The starting design is a 94-residue helical minibinder, set against a zinc finger Ran-binding domain-containing protein from Methylocaldum. No binding has been measured, and the structures and outcomes described here are all computed.

Target sequence: MSLVECKACGHRNYEKLFKCRKCGTLTRFGTEKQQLRRFALGVALIIAELMLLKNPTKEDHFRKALELERIPSSFTVEHDLELYDYHDYYLFSALSVGRQGHKTLLTFGFLSLVI

Starting design: NHHHDEEERYRRMLRRRIEEAMPEVNRDIDQLKAMVAAPDADSPAGKARIITKGMNTVMKLEHLAVAADRADDPQKLAEIDAEIAMNEQIVAAA

This is the structural model for those sequences.
Amino acid sequence: MSLVECKACGHRNYEKLFKCRKCGTLTRFGTEKQQLRRFALGVALIIAELMLLKNPTKEDHFRKALELERIPSSFTVEHDLELYDYHDYYLFSALSVGRQGHKTLLTFGFLSLVI
Amino acid sequence: NHHHDEEERYRRMLRRRIEEAMPEVNRDIDQLKAMVAAPDADSPAGKARIITKGMNTVMKLEHLAVAADRADDPQKLAEIDAEIAMNEQIVAAA
Repeated sequence: MSLVECKACGHRNYEKLFKCRKCGTLTRFGTEKQQLRRFALGVALIIAELMLLKNPTKEDHFRKALELERIPSSFTVEHDLELYDYHDYYLFSALSVGRQGHKTLLTFGFLSLVI
Repeated sequence: NHHHDEEERYRRMLRRRIEEAMPEVNRDIDQLKAMVAAPDADSPAGKARIITKGMNTVMKLEHLAVAADRADDPQKLAEIDAEIAMNEQIVAAA
């Protein structure tokens, strides 16, 4: 554990202190941590925007469910829409089929991928 | 009365869809039983195939159960639920 001097007032603070105890100026550690947090936030916002833009649609889910053989081939989107529950959770999505109180997850989607 | 006619037509369509799907699903069930009886059924690869095929077969059956319930066909629903139970036992045993 070492001490460093505040650039603004000269007060000696522990190296990993976020703000100077005397004047409240951000320390070198505090500044570096704040920059890292801002960068991480920026990356998270970019990822969130991509997830919103690339969230698979109901049709994407149906097509994949048929491809994966989770829906009988005689059923189609055009005629059977009332059987299915598509949920858009903004960053991801899900397709399920269910009776009262019983839901079966068919597919889960995010970033243009449906599984 | 017009809405009753449309609803009954929809129910008949669902029953037709179920009947069209049953041969496909019965073949899936037969394939699953054959996988369980195969010499490599106890191998890791054999178990993975059984679980995947069984789970997909159950998903198709659950879909048909929902369709039968929506079509107000309780006898068909009971038949499908019995098939679901049997296929779930196969998956659980793998």

The binder's first two helices flank a target loop containing Pro72, Ser73 and Phe75. The second helix continues across the target's Tyr84 to a strand bearing Val97 and Arg99, and the third supplies Asp81, which pairs with that arginine. Each replacement is made in the binder and judged against the reference, the best design so far.

The Lys60Met variant is predicted to lose affinity. Lys60 lies along the target's Glu69, Arg70, Ile71 and Pro72, whereas methionine touches only Ile71 and Pro72. Removing a positive charge beside Glu69 and covering less of the loop probably both cost something.

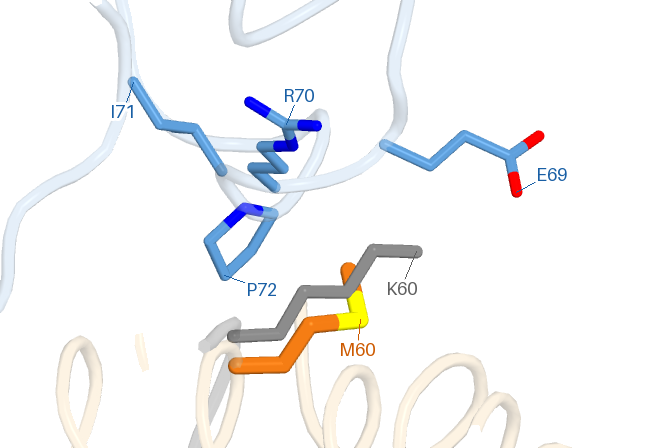
Lys60Met, with the old side chain gray, the new one orange, and the target's Glu69, Arg70, Ile71 and Pro72 blue. Here and below, any dashes link polar atoms that lie close in one sampled model; some don't hold up in repeat predictions, and the text doesn't count them.

As a variant of the reference, His63Phe is predicted to be a stronger binder. His63 rests against the target's Ile71, Pro72 and Phe75 and hydrogen-bonds to Tyr84. Phenylalanine gives up that bond but keeps the packing and extends it to Leu83 and Val97, which plausibly suits so hydrophobic a patch. This variant becomes the reference.

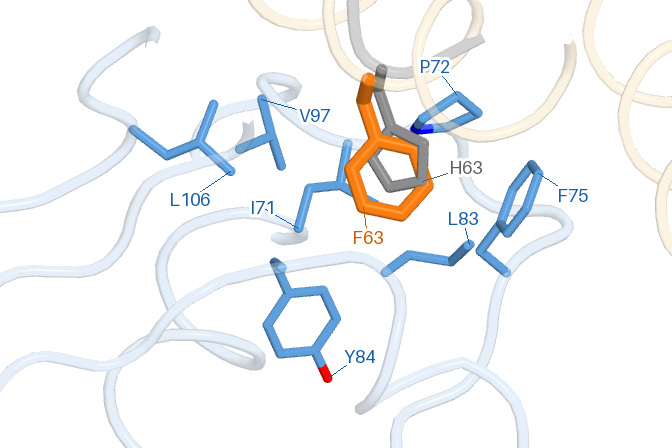
His63Phe among the target's Ile71, Pro72, Phe75, Leu83, Tyr84 and Val97.

If the binder undergoes Glu24Leu, its complex is expected to form far less readily. Glu24 packs against the target's Pro72 and hydrogen-bonds to both the backbone and side chain of Ser73. Leucine, which has no polar tip, merely grazes Ser73, suggesting that these bonds anchor the first helix.

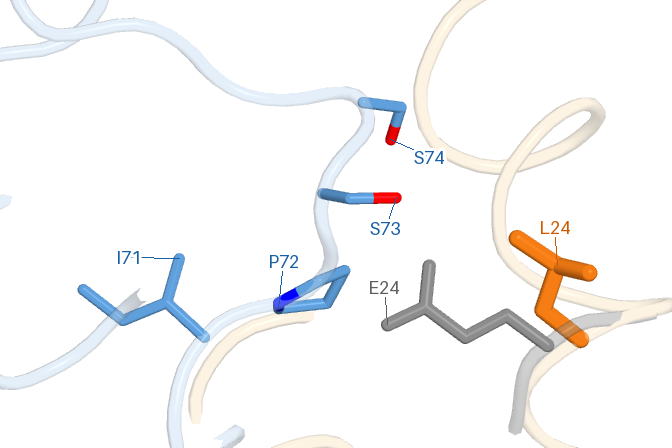
Glu24Leu beside the target's Pro72, Ser73 and Ser74.

The Tyr10Asn + Asp28Glu + Ile84Thr variant loses affinity in the model. Asn10 gives up the tyrosine's hydrogen bond to the target's Glu82, Glu28 keeps a negative charge near the target's Glu69, and Thr84 loses a faint touch on Arg99. The binder's Lys53 and Asn56 also let go of the target's Glu69 and Arg70, respectively. No single replacement can be blamed.

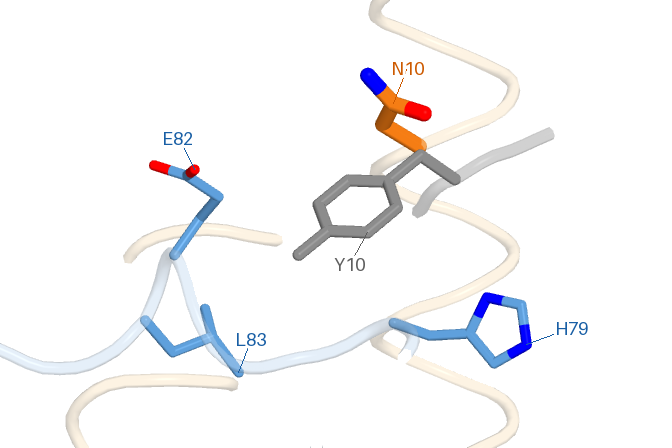
Tyr10Asn near the target's His79, Glu82 and Leu83.

Ile84Val is predicted to bind about as well as the reference. The isoleucine only brushes the target's Arg99, and the shorter valine makes no lasting contact. The salt bridge from the binder's Glu62 to Arg99 also disappears, at no evident cost. The reference stands.

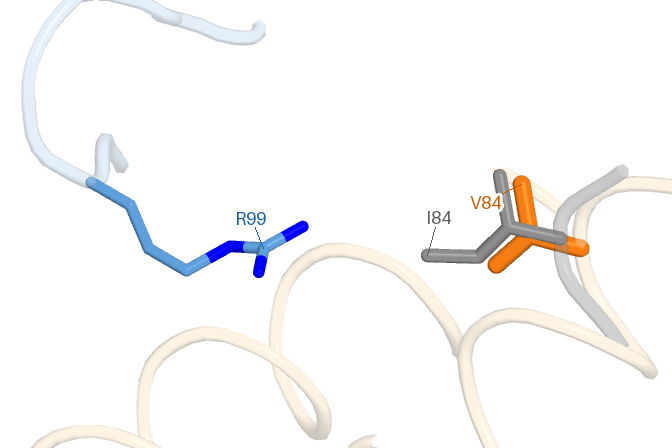
Ile84Val near the target's Arg99.

With Glu24Ala + Asn56Ser + Asp81Leu, the complex is expected to form far less readily, and the model cannot place the binder reliably. The original side chains hydrogen-bond to the target's Ser73 (Glu24) and to Leu68 and Arg70 (Asn56), or pair with Arg99 (Asp81). Shortening or removing polar groups on every helix probably leaves too little to fix the orientation.

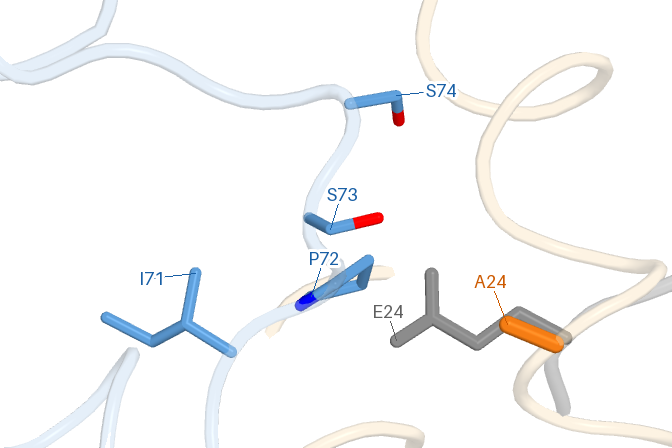
Glu24Ala, laid onto the reference pose, beside the target's Pro72 and Ser73.

The Arg17Lys + Met59Tyr + Asp81Glu variant loses predicted affinity. Lys17 retains the arginine's links to the target's Ser74, Phe75 and Asp80, Glu81 still pairs with Arg99, and Tyr59 adds contact with Thr104. Some packing by the binder's Asn56 and Glu62 is lost, but the contacts offer no clear explanation.

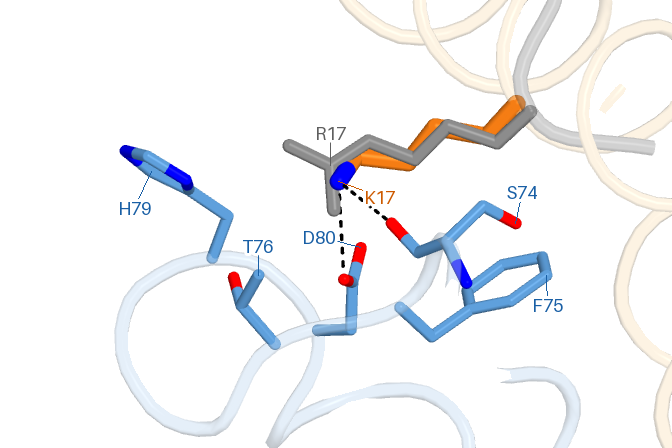
Arg17Lys beside the target's Ser74, Phe75 and Asp80.

Ala21Leu + Phe63Leu + Ala67Gln is computed to be a far weaker binder than the reference, with no dependable docking arrangement. In the reference, Ala21 and Ala67 sit against the target's Pro72 and Phe75, respectively. Larger side chains may crowd that loop while Phe63Leu reshapes the packing nearby, though these effects cannot be separated.

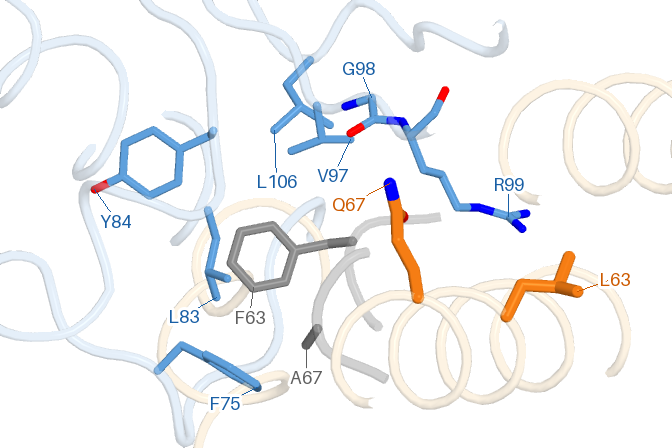
Phe63Leu and Ala67Gln, laid onto the reference pose, near the target's Phe75, Leu83, Tyr84 and Val97.

If the binder undergoes Glu20Ile + Met59Trp + Glu62Phe, the modelled complex forms less readily. Ile20 packs more closely against the target's Ser74, and Trp59 trades contact with Leu106 for a hydrogen bond to the Leu105 backbone. Phe62 reaches Val97 but forfeits the glutamate's salt bridge to Arg99 and hydrogen bond to His102. The binder's Asn56 also releases the target's Arg70. The added bulk apparently fails to repay the lost polar contacts.

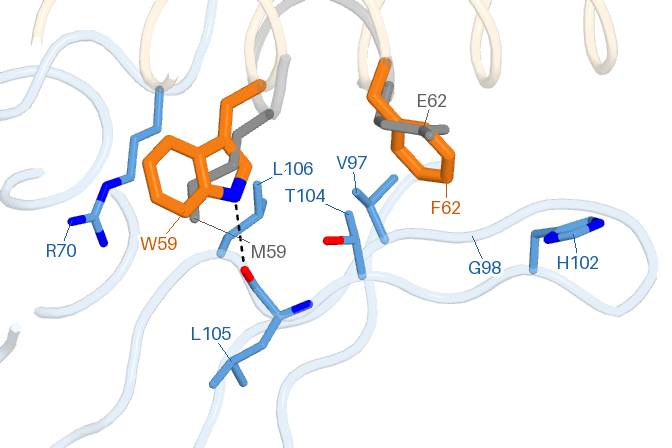
Glu62Phe and Met59Trp near the target's Arg70, Val97, His102, Thr104 and Leu105.

The Tyr10Lys variant roughly keeps its predicted affinity. The tyrosine's hydrogen bond to the target's Glu82 goes, and lysine forms no lasting contact despite its complementary charge. The binder's Arg70 also stops pairing with Glu82, so this edge of the site seems to contribute little.

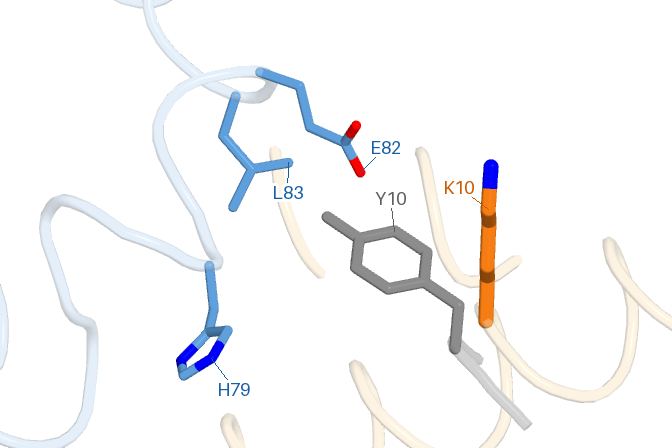
Tyr10Lys near the target's His79, Glu82 and Leu83.

As a variant of the reference, Glu24Met + Ala65Glu + Leu77Lys is a weaker binder in the prediction. Met24 only skims the target's Ser73 and Ser74, while Glu65 and Lys77 lose their predecessors' contact with Arg99. The binder's Glu62 also parts from Arg99 and His102. Losing the Ser73 hydrogen bonds is a likely contributor, as with Glu24Leu.

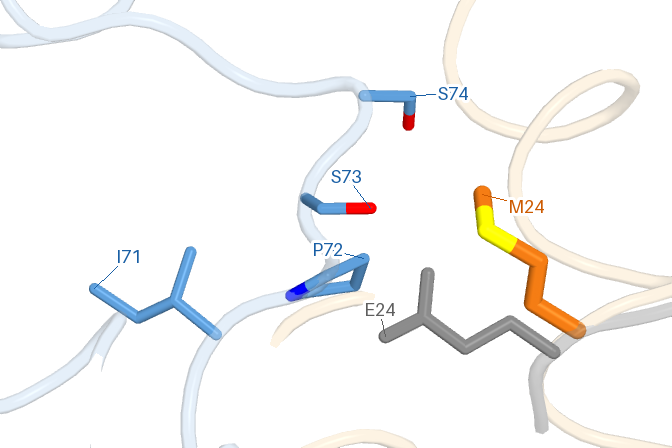
Glu24Met beside the target's Pro72, Ser73 and Ser74.

After Met59Leu, the complex is expected to form about as readily as before. Leucine stays against the target's Arg70 but no longer reaches Leu106, while the binder's Leu14 and Ala67 pick up contact with the target's Leu83. Methionine's extra reach appears dispensable, although the reference retains it.

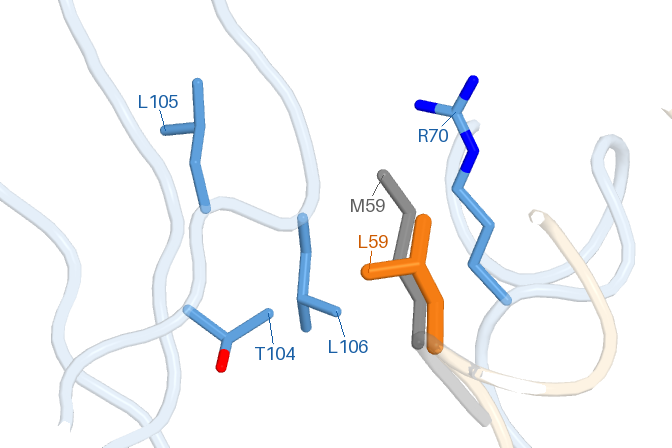
Met59Leu near the target's Arg70 and Leu106.

The Tyr10Phe variant holds its affinity in the model and is not adopted. Without the hydroxyl, the ring cannot hydrogen-bond to the target's Glu82 and only grazes it and His79. Exposed hydrogen bonds compete with water, which may be why this one is so easily spared.

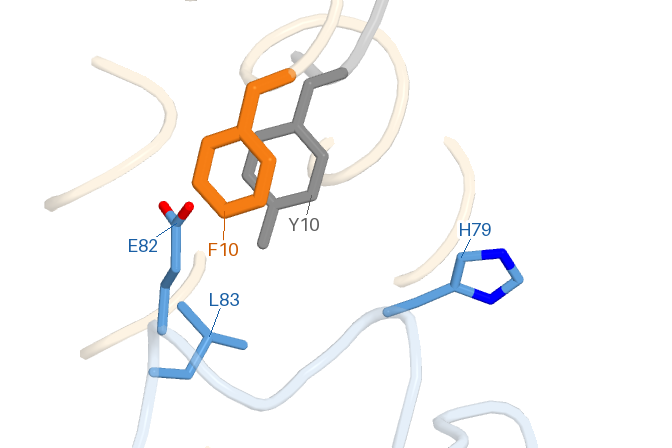
Tyr10Phe near the target's His79 and Glu82.

Lys60Arg is predicted to be a weaker binder than the reference. Arginine covers the same stretch of target loop and hydrogen-bonds to the Glu69 backbone, but the lysine's main-chain bond to the target's Arg70 is lost. So are links from the binder's Lys53 to Glu69 and Asn56 to Leu68. Charge alone seems insufficient here, and the broader guanidinium group may disturb its neighbors.

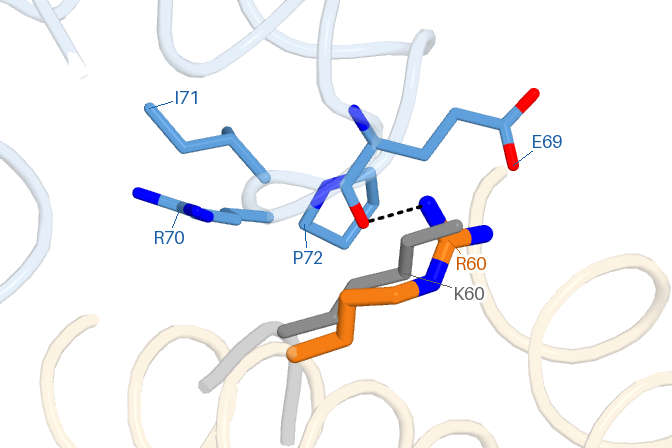
Lys60Arg along the target's Glu69, Arg70, Ile71 and Pro72.

If the binder undergoes Met13Lys + Arg17Val + Met59Asn, its complex is predicted to form less readily. Val17 keeps contact with the target's Phe75 but loses the arginine's bonds to Ser74 and Asp80. Lys13, replacing a methionine that scarcely meets Asp80, takes over the salt bridge, and the first helix now leans on the target's Leu81. Asn59 keeps the methionine's partners. The rearranged contacts may be a poorer substitute, though no replacement is tested alone.

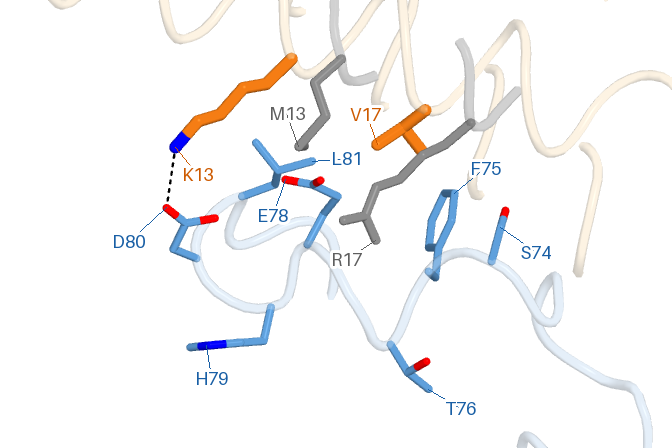
Arg17Val and Met13Lys near the target's Ser74, Phe75, Asp80 and Leu81.

The Asp42Asn + Phe63Thr + Val91Ile variant gains greatly in predicted affinity and becomes the reference. Thr63 gives up contact with the target's Ile71, Leu83 and Val97, stays against Pro72 and Phe75, and restores a hydrogen bond to Tyr84. Since His63 also makes that bond, it cannot be the whole explanation, and threonine's compact shape may help. Binder positions 42 and 91 have no lasting target contact before or after, but could act through the fold or overall charge, so the credit belongs to the set.

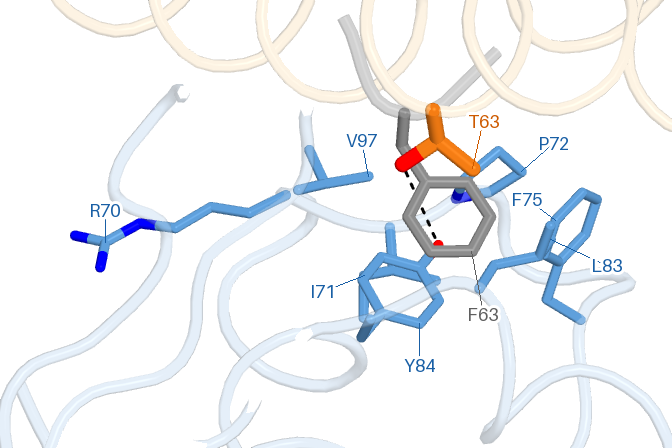
Phe63Thr among the target's Pro72, Phe75, Leu83, Tyr84 and Val97.

As a variant of this new reference, Asp81Ile is predicted to be a far weaker binder, and no trustworthy pose emerges. Asp81 forms a salt bridge with the target's Arg99, which isoleucine cannot do. A hydrophobic, branched side chain may be ill suited to facing that charge.

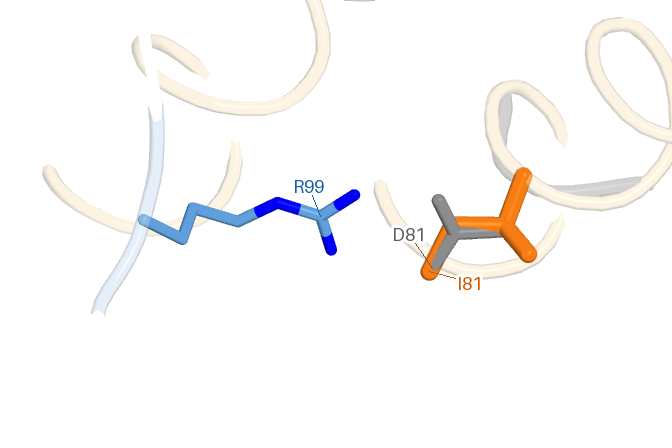
Asp81Ile, laid onto the reference pose, near the target's Arg99.

With Arg70Leu, the modelled complex forms about as readily. The binder's arginine hydrogen-bonds to the backbone of the target's Glu82 and rests on Leu83, whereas leucine makes only a glancing contact with Leu83. This rim again seems tolerant, and the reference is unchanged.

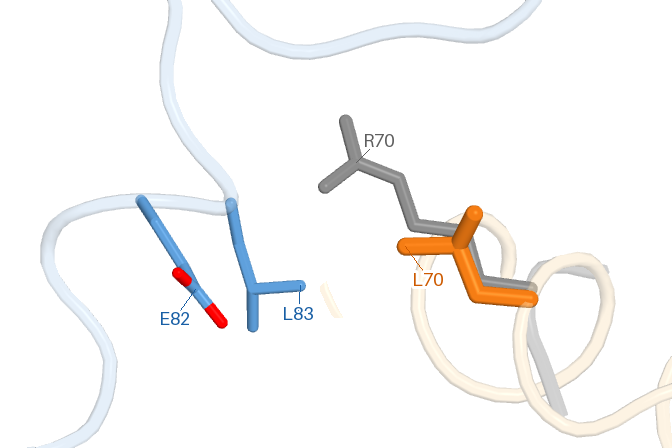
Arg70Leu near the target's Glu82 and Leu83.

The Leu77Phe variant approximately keeps its predicted affinity and is not carried forward. Phenylalanine lies against the target's Arg99 as leucine does, but the binder's Glu62 and Asp81 lose their salt bridges to it. An aromatic ring can interact favorably with arginine and may compensate. The result also cautions against blaming the Asp81Ile outcome on a missing salt bridge alone.

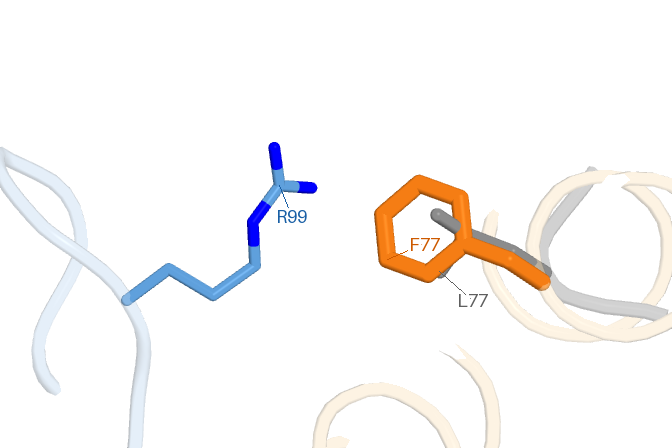
Leu77Phe beside the target's Arg99.

The best design overall is the starting sequence with Asp42Asn + His63Thr + Val91Ile, reached by way of Phe63. It is predicted to bind far better than the start, and its interface is modelled with confidence.

Final design: NHHHDEEERYRRMLRRRIEEAMPEVNRDIDQLKAMVAAPDANSPAGKARIITKGMNTVMKLETLAVAADRADDPQKLAEIDAEIAMNEQIIAAA

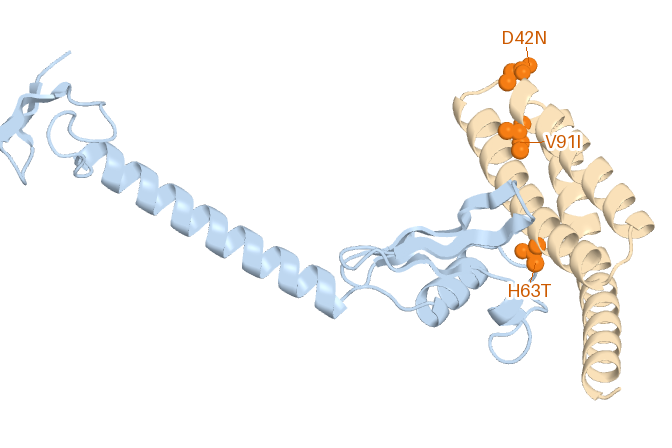
The final complex, with the target pale blue, the binder pale orange, and side chains that differ from the start as orange spheres.

The predictions favor a binder that grips the target loop from Glu69 to Phe75 and also engages Arg99. The clearest preferences are glutamate at binder position 24, hydrogen-bonding to the target's Ser73; lysine at 60, lying along the loop; and aspartate at 81, facing Arg99. At 63, against the target's Pro72, Phe75 and Tyr84, phenylalanine is preferred to histidine, and threonine does best in the company of Asn42 and Ile91. Evidence from combined replacements, which is less certain, supports keeping the binder's Arg17, Asn56 and Glu62 for their polar contacts and keeping positions 21 and 67 small.

Binder positions 10, 59, 70, 77 and 84 tolerate the single replacements tried, without predicted gain. The changes to avoid are hydrophobic side chains at 24 or 81, methionine or arginine at 60, and probably added bulk that comes at the expense of polar contacts.